# Mutating a nanobody against a peptidyl-prolyl isomerase

The target is a eukaryotic peptidyl-prolyl cis-trans isomerase, an enzyme that speeds rotation about the peptide bond preceding proline.

Target sequence: MSGQTTFSAAPAITNRQYSSQEGTPGPISYDFSNPIVFFDVNLGSQPMGRIKVQLFKDKLPRTAENFRQFCTGEYKVNGIPQGYKGCKFHRIIKDFMIQGGDFLRHNGTGSASIYGTTTFADESFEFPHEPFSVSMANSGPNTNGCQFFICCTSLPHLDRKHVVFGRVVEGFDVVRKIEHVPTDDNDKPYPFEVTIVECGEM

Starting nanobody: QLQLVESGGGLVQAGGSLRLSCTASGSVIAMGWFRQGPGKEREFVAYIDVSDGSTYYADSVKGRFTISRDNAKNTLYLQMNSLKSEDTAVYYCAAHYLKGGNEYPVWGKGTRVTVSS

The site on the target combines nonpolar side chains (Ile93, Phe96, Leu155, Pro156) with His157 and the basic Arg91, Arg160 and Lys161. Numbering runs sequentially along each chain, not by an antibody scheme. All structures and binding outcomes here are computer predictions, not measurements.

## Candidate 1: tyrosine 47 to histidine, aspartate 52 to glutamate, tyrosine 56 to serine, histidine 96 to phenylalanine

In the starting design, both tyrosines rest on target Pro156 and His157. Binder Asp52 and Tyr56 engage target Arg160, while binder His96 meets target Phe96 and His157.

The predicted interaction benefits, so this becomes the parent, the design that further mutations build on. Binder Phe96 keeps the histidine's contacts and adds target Leu155, and His47 keeps the tyrosine's partners. Glu52 and Ser56 hardly reach the target, and binder Tyr104 loses target Asp187. Better nonpolar packing at 96 may outweigh those losses, though no mutation is isolated.

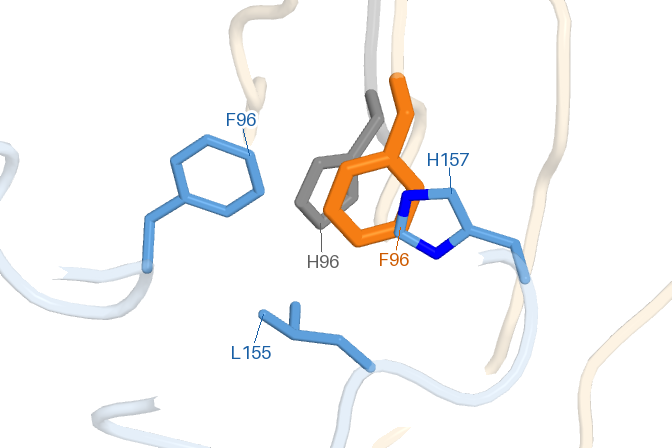
Histidine 96 (old side chain, gray) to phenylalanine (new, orange), with target Phe96, Leu155 and His157 (blue). These views use one predicted model apiece and draw its polar contacts as dashes; the text counts only contacts that most of the models share.

## Candidate 2: glutamate 52 to tyrosine, glutamate 103 to lysine

Binder Glu52 only grazes target Arg160, whereas Glu103 lies against target Phe96 and hydrogen-bonds to His157 and, through its backbone, Arg91.

Engagement likely fades sharply, and the model cannot place the binder reliably. Reversing a charge near target Arg91 is a plausible cause.

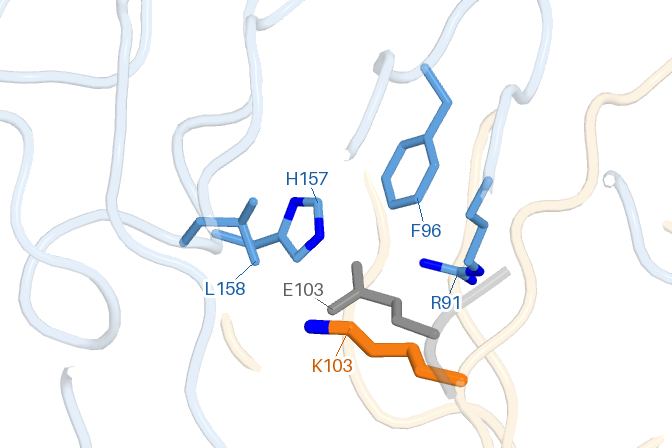
Glutamate 103 to lysine, overlaid on the parent's pose, with target Arg91, Phe96 and His157.

## Candidate 3: phenylalanine 96 to valine, asparagine 102 to tyrosine

Binder Phe96 touches target Phe96, Leu155 and His157, and Asn102 leans on target Arg91.

Benchmarked against the parent, this candidate ranks far lower for predicted binding. The pose shifts, and Val96 retains only target His157. Tyr102 adds target Ala9 and Tyr104 regains target Asp187, but these apparently cannot replace the ring's packing.

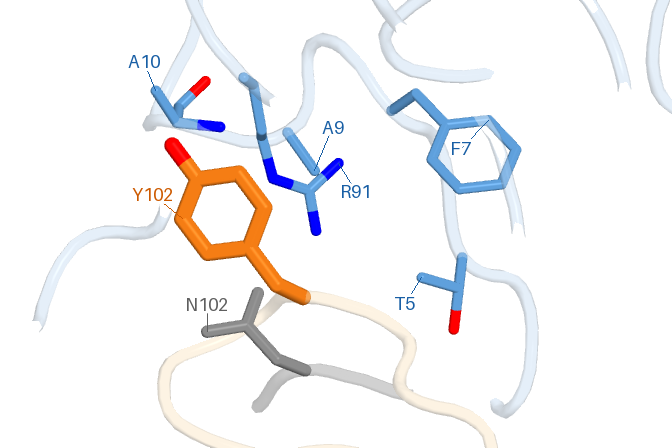
Asparagine 102 to tyrosine, with target Ala9 and Arg91.

## Candidate 4: phenylalanine 96 to leucine, tyrosine 104 to histidine

Binder Phe96 spans target Phe96, Leu155 and His157, while Tyr104 covers target Ile93.

The pair is a large predicted loss for binding. His104 still meets Ile93, but the binder moves, Leu96 misses Leu155, and binder Glu103 leaves target Phe96. Hydrophobicity alone may not suffice at 96.

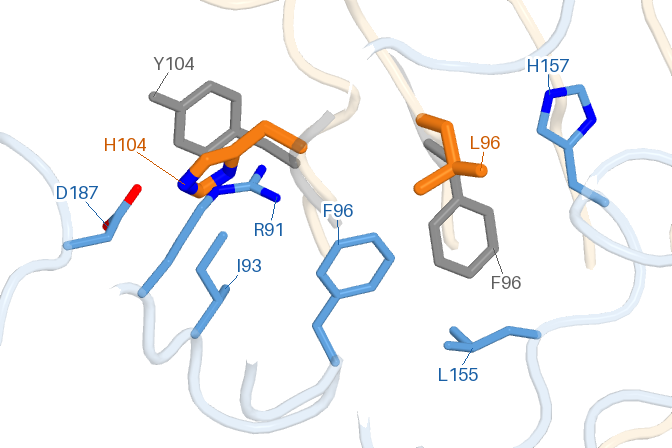
Phenylalanine 96 to leucine and tyrosine 104 to histidine, with target Ile93, Phe96 and Leu155.

## Candidate 5: histidine 47 to arginine, phenylalanine 96 to histidine

Binder His47 sits against target Pro156 and His157, and binder Phe96 also touches that histidine.

These mutations leave a much weaker predicted binder, with no dependable pose. The starting design accommodates His96, so suspicion falls on Arg47, which adds bulk and positive charge near a basic surface.

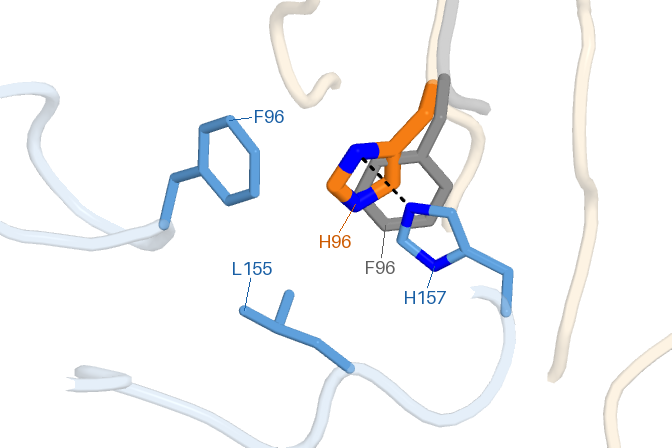
Phenylalanine 96 to histidine, with target Phe96, Leu155 and His157.

## Candidate 6: alanine 30 to proline, aspartate 49 to lysine, serine 56 to asparagine, tyrosine 104 to phenylalanine

Binder Ala30 touches target His157, Asp49 pairs with target Lys161, Ser56 skims target Pro156, and Tyr104 contacts target Ile93.

The predicted advantage goes heavily to the parent, and the candidate's placement is uncertain. Lys49 could turn a salt bridge into repulsion, although any of the mutations may contribute.

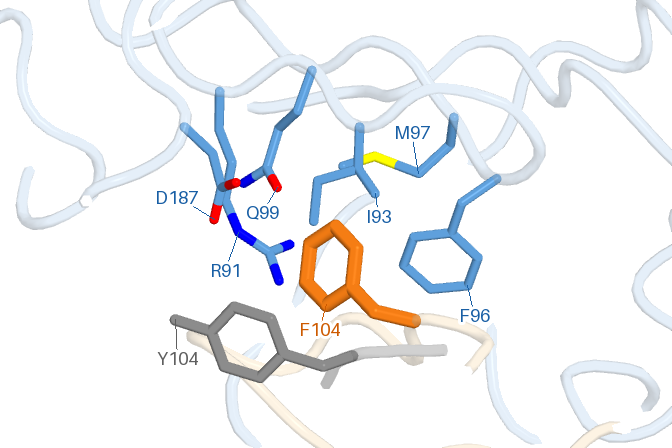
Tyrosine 104 to phenylalanine, overlaid on the parent's pose, with target Ile93 and Asp187.

## Candidate 7: asparagine 102 to aspartate, tyrosine 104 to alanine

Binder Asn102 and Tyr104 rest on target Arg91 and Ile93, respectively.

The modelled interaction suffers badly. Asp102 gains a salt bridge to Arg91, but Ala104 scarcely reaches Ile93, and binder Phe34 loses target Ser154. The lost packing seems to matter more than the new charge pair.

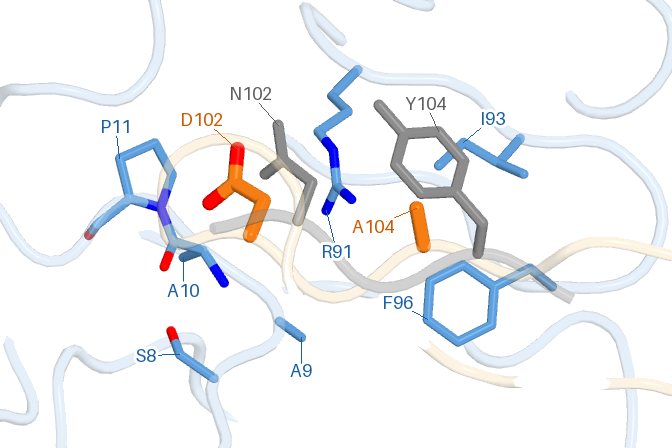
Asparagine 102 to aspartate and tyrosine 104 to alanine, with target Arg91 and Ile93.

## Candidate 8: alanine 30 to histidine, phenylalanine 96 to serine, glutamate 103 to isoleucine, tyrosine 104 to lysine

Binder Ala30, Phe96 and Glu103 all contact target His157, with Tyr104 on target Ile93.

Engagement is expected to fall steeply, and no convincing complex emerges. Removing two aromatic rings and a hydrogen-bonding carboxylate probably strips away too much of the interface.

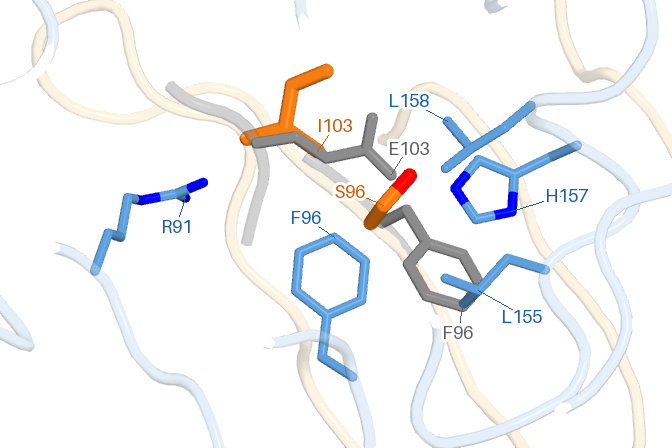
Glutamate 103 to isoleucine and phenylalanine 96 to serine, overlaid on the parent's pose, with target Phe96 and His157.

## Candidate 9: histidine 47 to glutamate, asparagine 102 to glutamine

Binder His47 touches target Pro156 and His157 without hydrogen bonding, and Asn102 meets target Arg91.

This candidate ranks above the parent for predicted binding and replaces it. Glu47 preserves the packing and hydrogen-bonds to both the backbone and side chain of His157. Gln102 adds target Thr6, and binder Ser56 settles against Pro156, though binder Phe34 loses target Ser154. The new hydrogen bonds are the likeliest explanation, but Gln102 may share the credit.

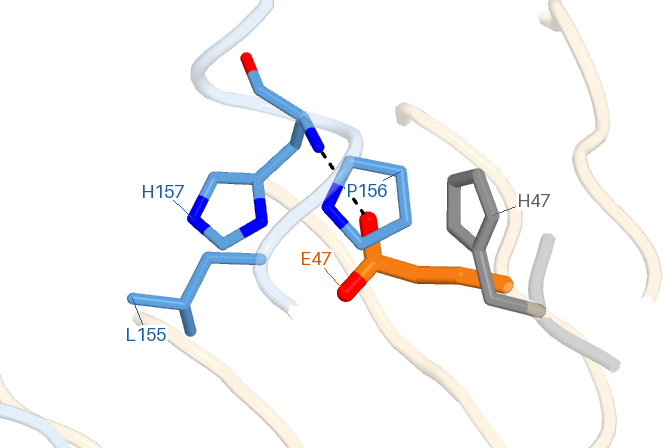
Histidine 47 to glutamate, with target Leu155, Pro156 and His157.

## Candidate 10: alanine 30 to valine, glutamine 102 to serine

Binder Ala30 abuts target His157, while Gln102 reaches target Thr6 and Arg91.

The change is a loss for computed binding. Val30 still touches His157, but Ser102 makes only glancing contacts. Binder Glu47 loses its bond to the His157 side chain, Glu52 its salt bridge to target Arg160, and Ser56 its packing against target Pro156. Valine may crowd the histidine, or serine may be too short.

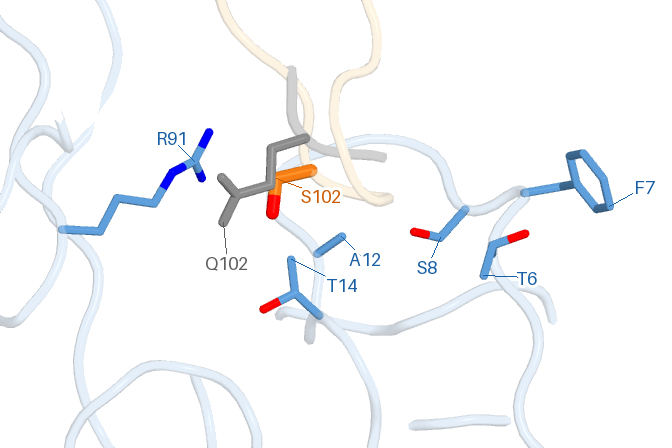
Glutamine 102 to serine, with target Thr6, Ala12 and Arg91.

## Candidate 11: glutamate 47 to serine, glutamate 52 to threonine, phenylalanine 96 to glutamate, proline 105 to valine

The binder's two glutamates hold target His157 and Arg160. Its Phe96 and Pro105 both contact target Phe96, with the proline also on Ile93.

The result is a far weaker predicted binder whose position is unresolved. Losing polar anchors while putting a charge against nonpolar residues probably explains it.

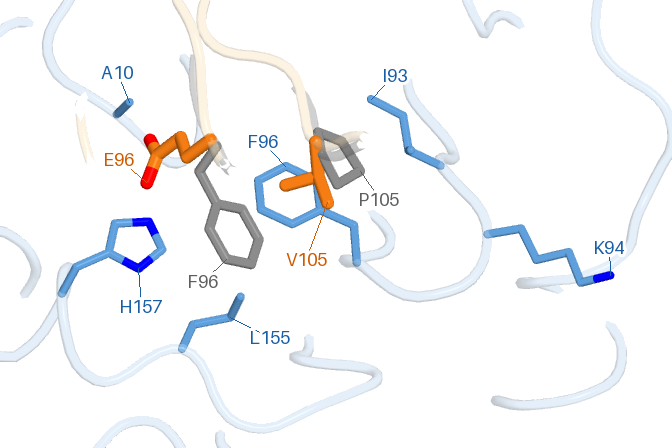
Phenylalanine 96 to glutamate and proline 105 to valine, overlaid on the parent's pose, with target Ile93, Phe96 and Leu155.

## Candidate 12: glutamate 47 to tyrosine, tyrosine 104 to asparagine

Binder Glu47 hydrogen-bonds to target His157, and Tyr104 lies on target Ile93.

In predicted binding, the parent wins by a wide margin. Tyr47 keeps the packing without the hydrogen bonds, Asn104 only brushes the target, and binder Glu52 loses its bridge to target Arg160. Both mutations plausibly hurt.

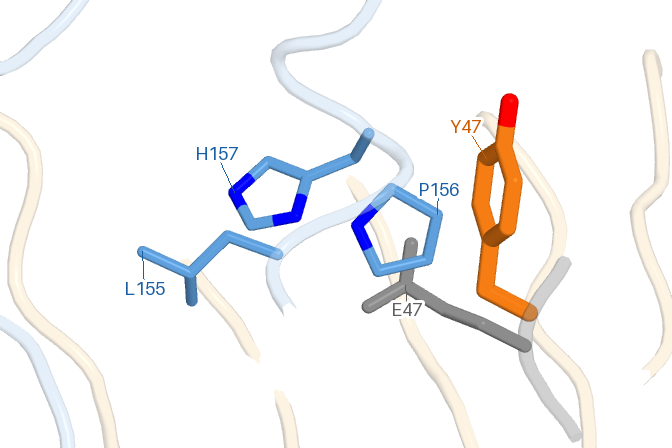
Glutamate 47 to tyrosine, with target Pro156 and His157.

## Candidate 13: isoleucine 29 to leucine, proline 105 to serine

Binder Ile29 makes marginal contact with target His157, while Pro105 nestles against target Ile93 and Phe96.

The computed interaction suffers greatly, leaving no trustworthy pose. Proline supplies both nonpolar surface and loop rigidity, so its removal is the likelier cause.

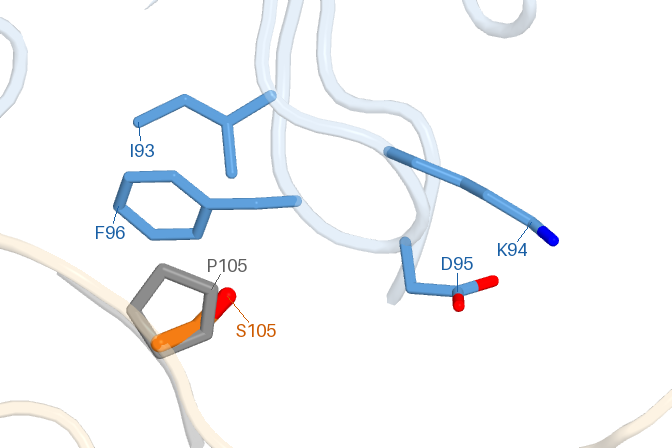
Proline 105 to serine, overlaid on the parent's pose, with target Ile93 and Phe96.

## Candidate 14: isoleucine 29 to glutamine, glutamate 52 to aspartate

Binder Ile29 sits at the fringe of target His157, and Glu52 pairs with target Arg160.

Engagement likely remains about steady, and the parent stays. Gln29 has no consistent contact, while Asp52 keeps the salt bridge, suggesting that either acid serves here.

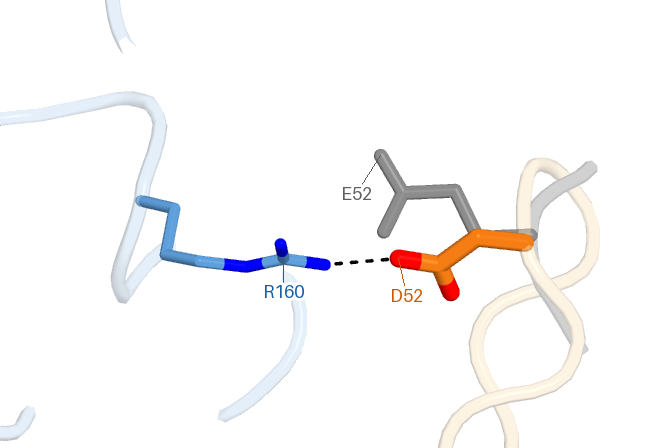
Glutamate 52 to aspartate, with target Arg160.

## Candidate 15: glutamate 52 to aspartate, serine 56 to tyrosine

Binder Glu52 bridges to target Arg160, and Ser56 touches target Pro156.

Compared with the parent, this candidate ranks higher for predicted binding and is kept. Both contacts persist, and Tyr56 adds a hydrogen bond to Arg160. Since Asp52 brings no evident gain in candidate 14, tyrosine's longer reach is probably responsible.

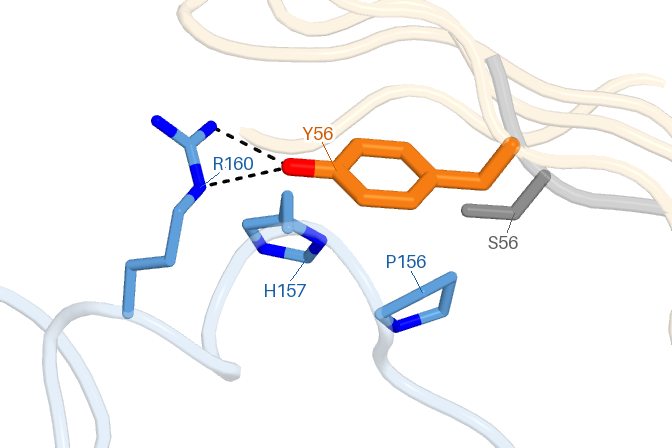
Serine 56 to tyrosine, with target Pro156, His157 and Arg160.

## The resulting design

Candidate 15 is the best overall, with a confidently modelled interface and far better predicted binding than the start.

Final sequence: QLQLVESGGGLVQAGGSLRLSCTASGSVIAMGWFRQGPGKEREFVAEIDVSDGSTYYADSVKGRFTISRDNAKNTLYLQMNSLKSEDTAVYYCAAFYLKGGQEYPVWGKGTRVTVSS

Binder positions 52 and 56 are back to their original residues. The net mutations are tyrosine 47 to glutamate, histidine 96 to phenylalanine and asparagine 102 to glutamine.

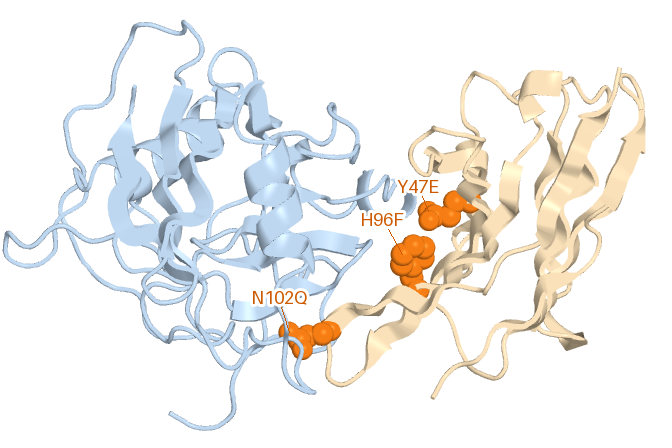
The final complex, with the target pale blue, the binder pale orange and side chains differing from the start as orange spheres.

## What this target wants

The predictions favor nonpolar rings over target Ile93, Phe96 and Leu155, supplied by binder Phe96, Tyr104 and Pro105. They also favor glutamates at binder positions 47 and 103 to hydrogen-bond with target His157, and a small alanine at 30 beside it.

Along the basic edge, the preferred arrangement pairs binder Asp49 with target Lys161, sets Tyr56 and an acid at 52 against target Arg160, and lays Gln102 on target Arg91.

Because the mutations come in groups, these individual preferences are inferences. The predictions argue against positive charges at binder positions 47, 49 and 103, and against giving up the rings at 96, 104 and 105, even when a new contact appears elsewhere.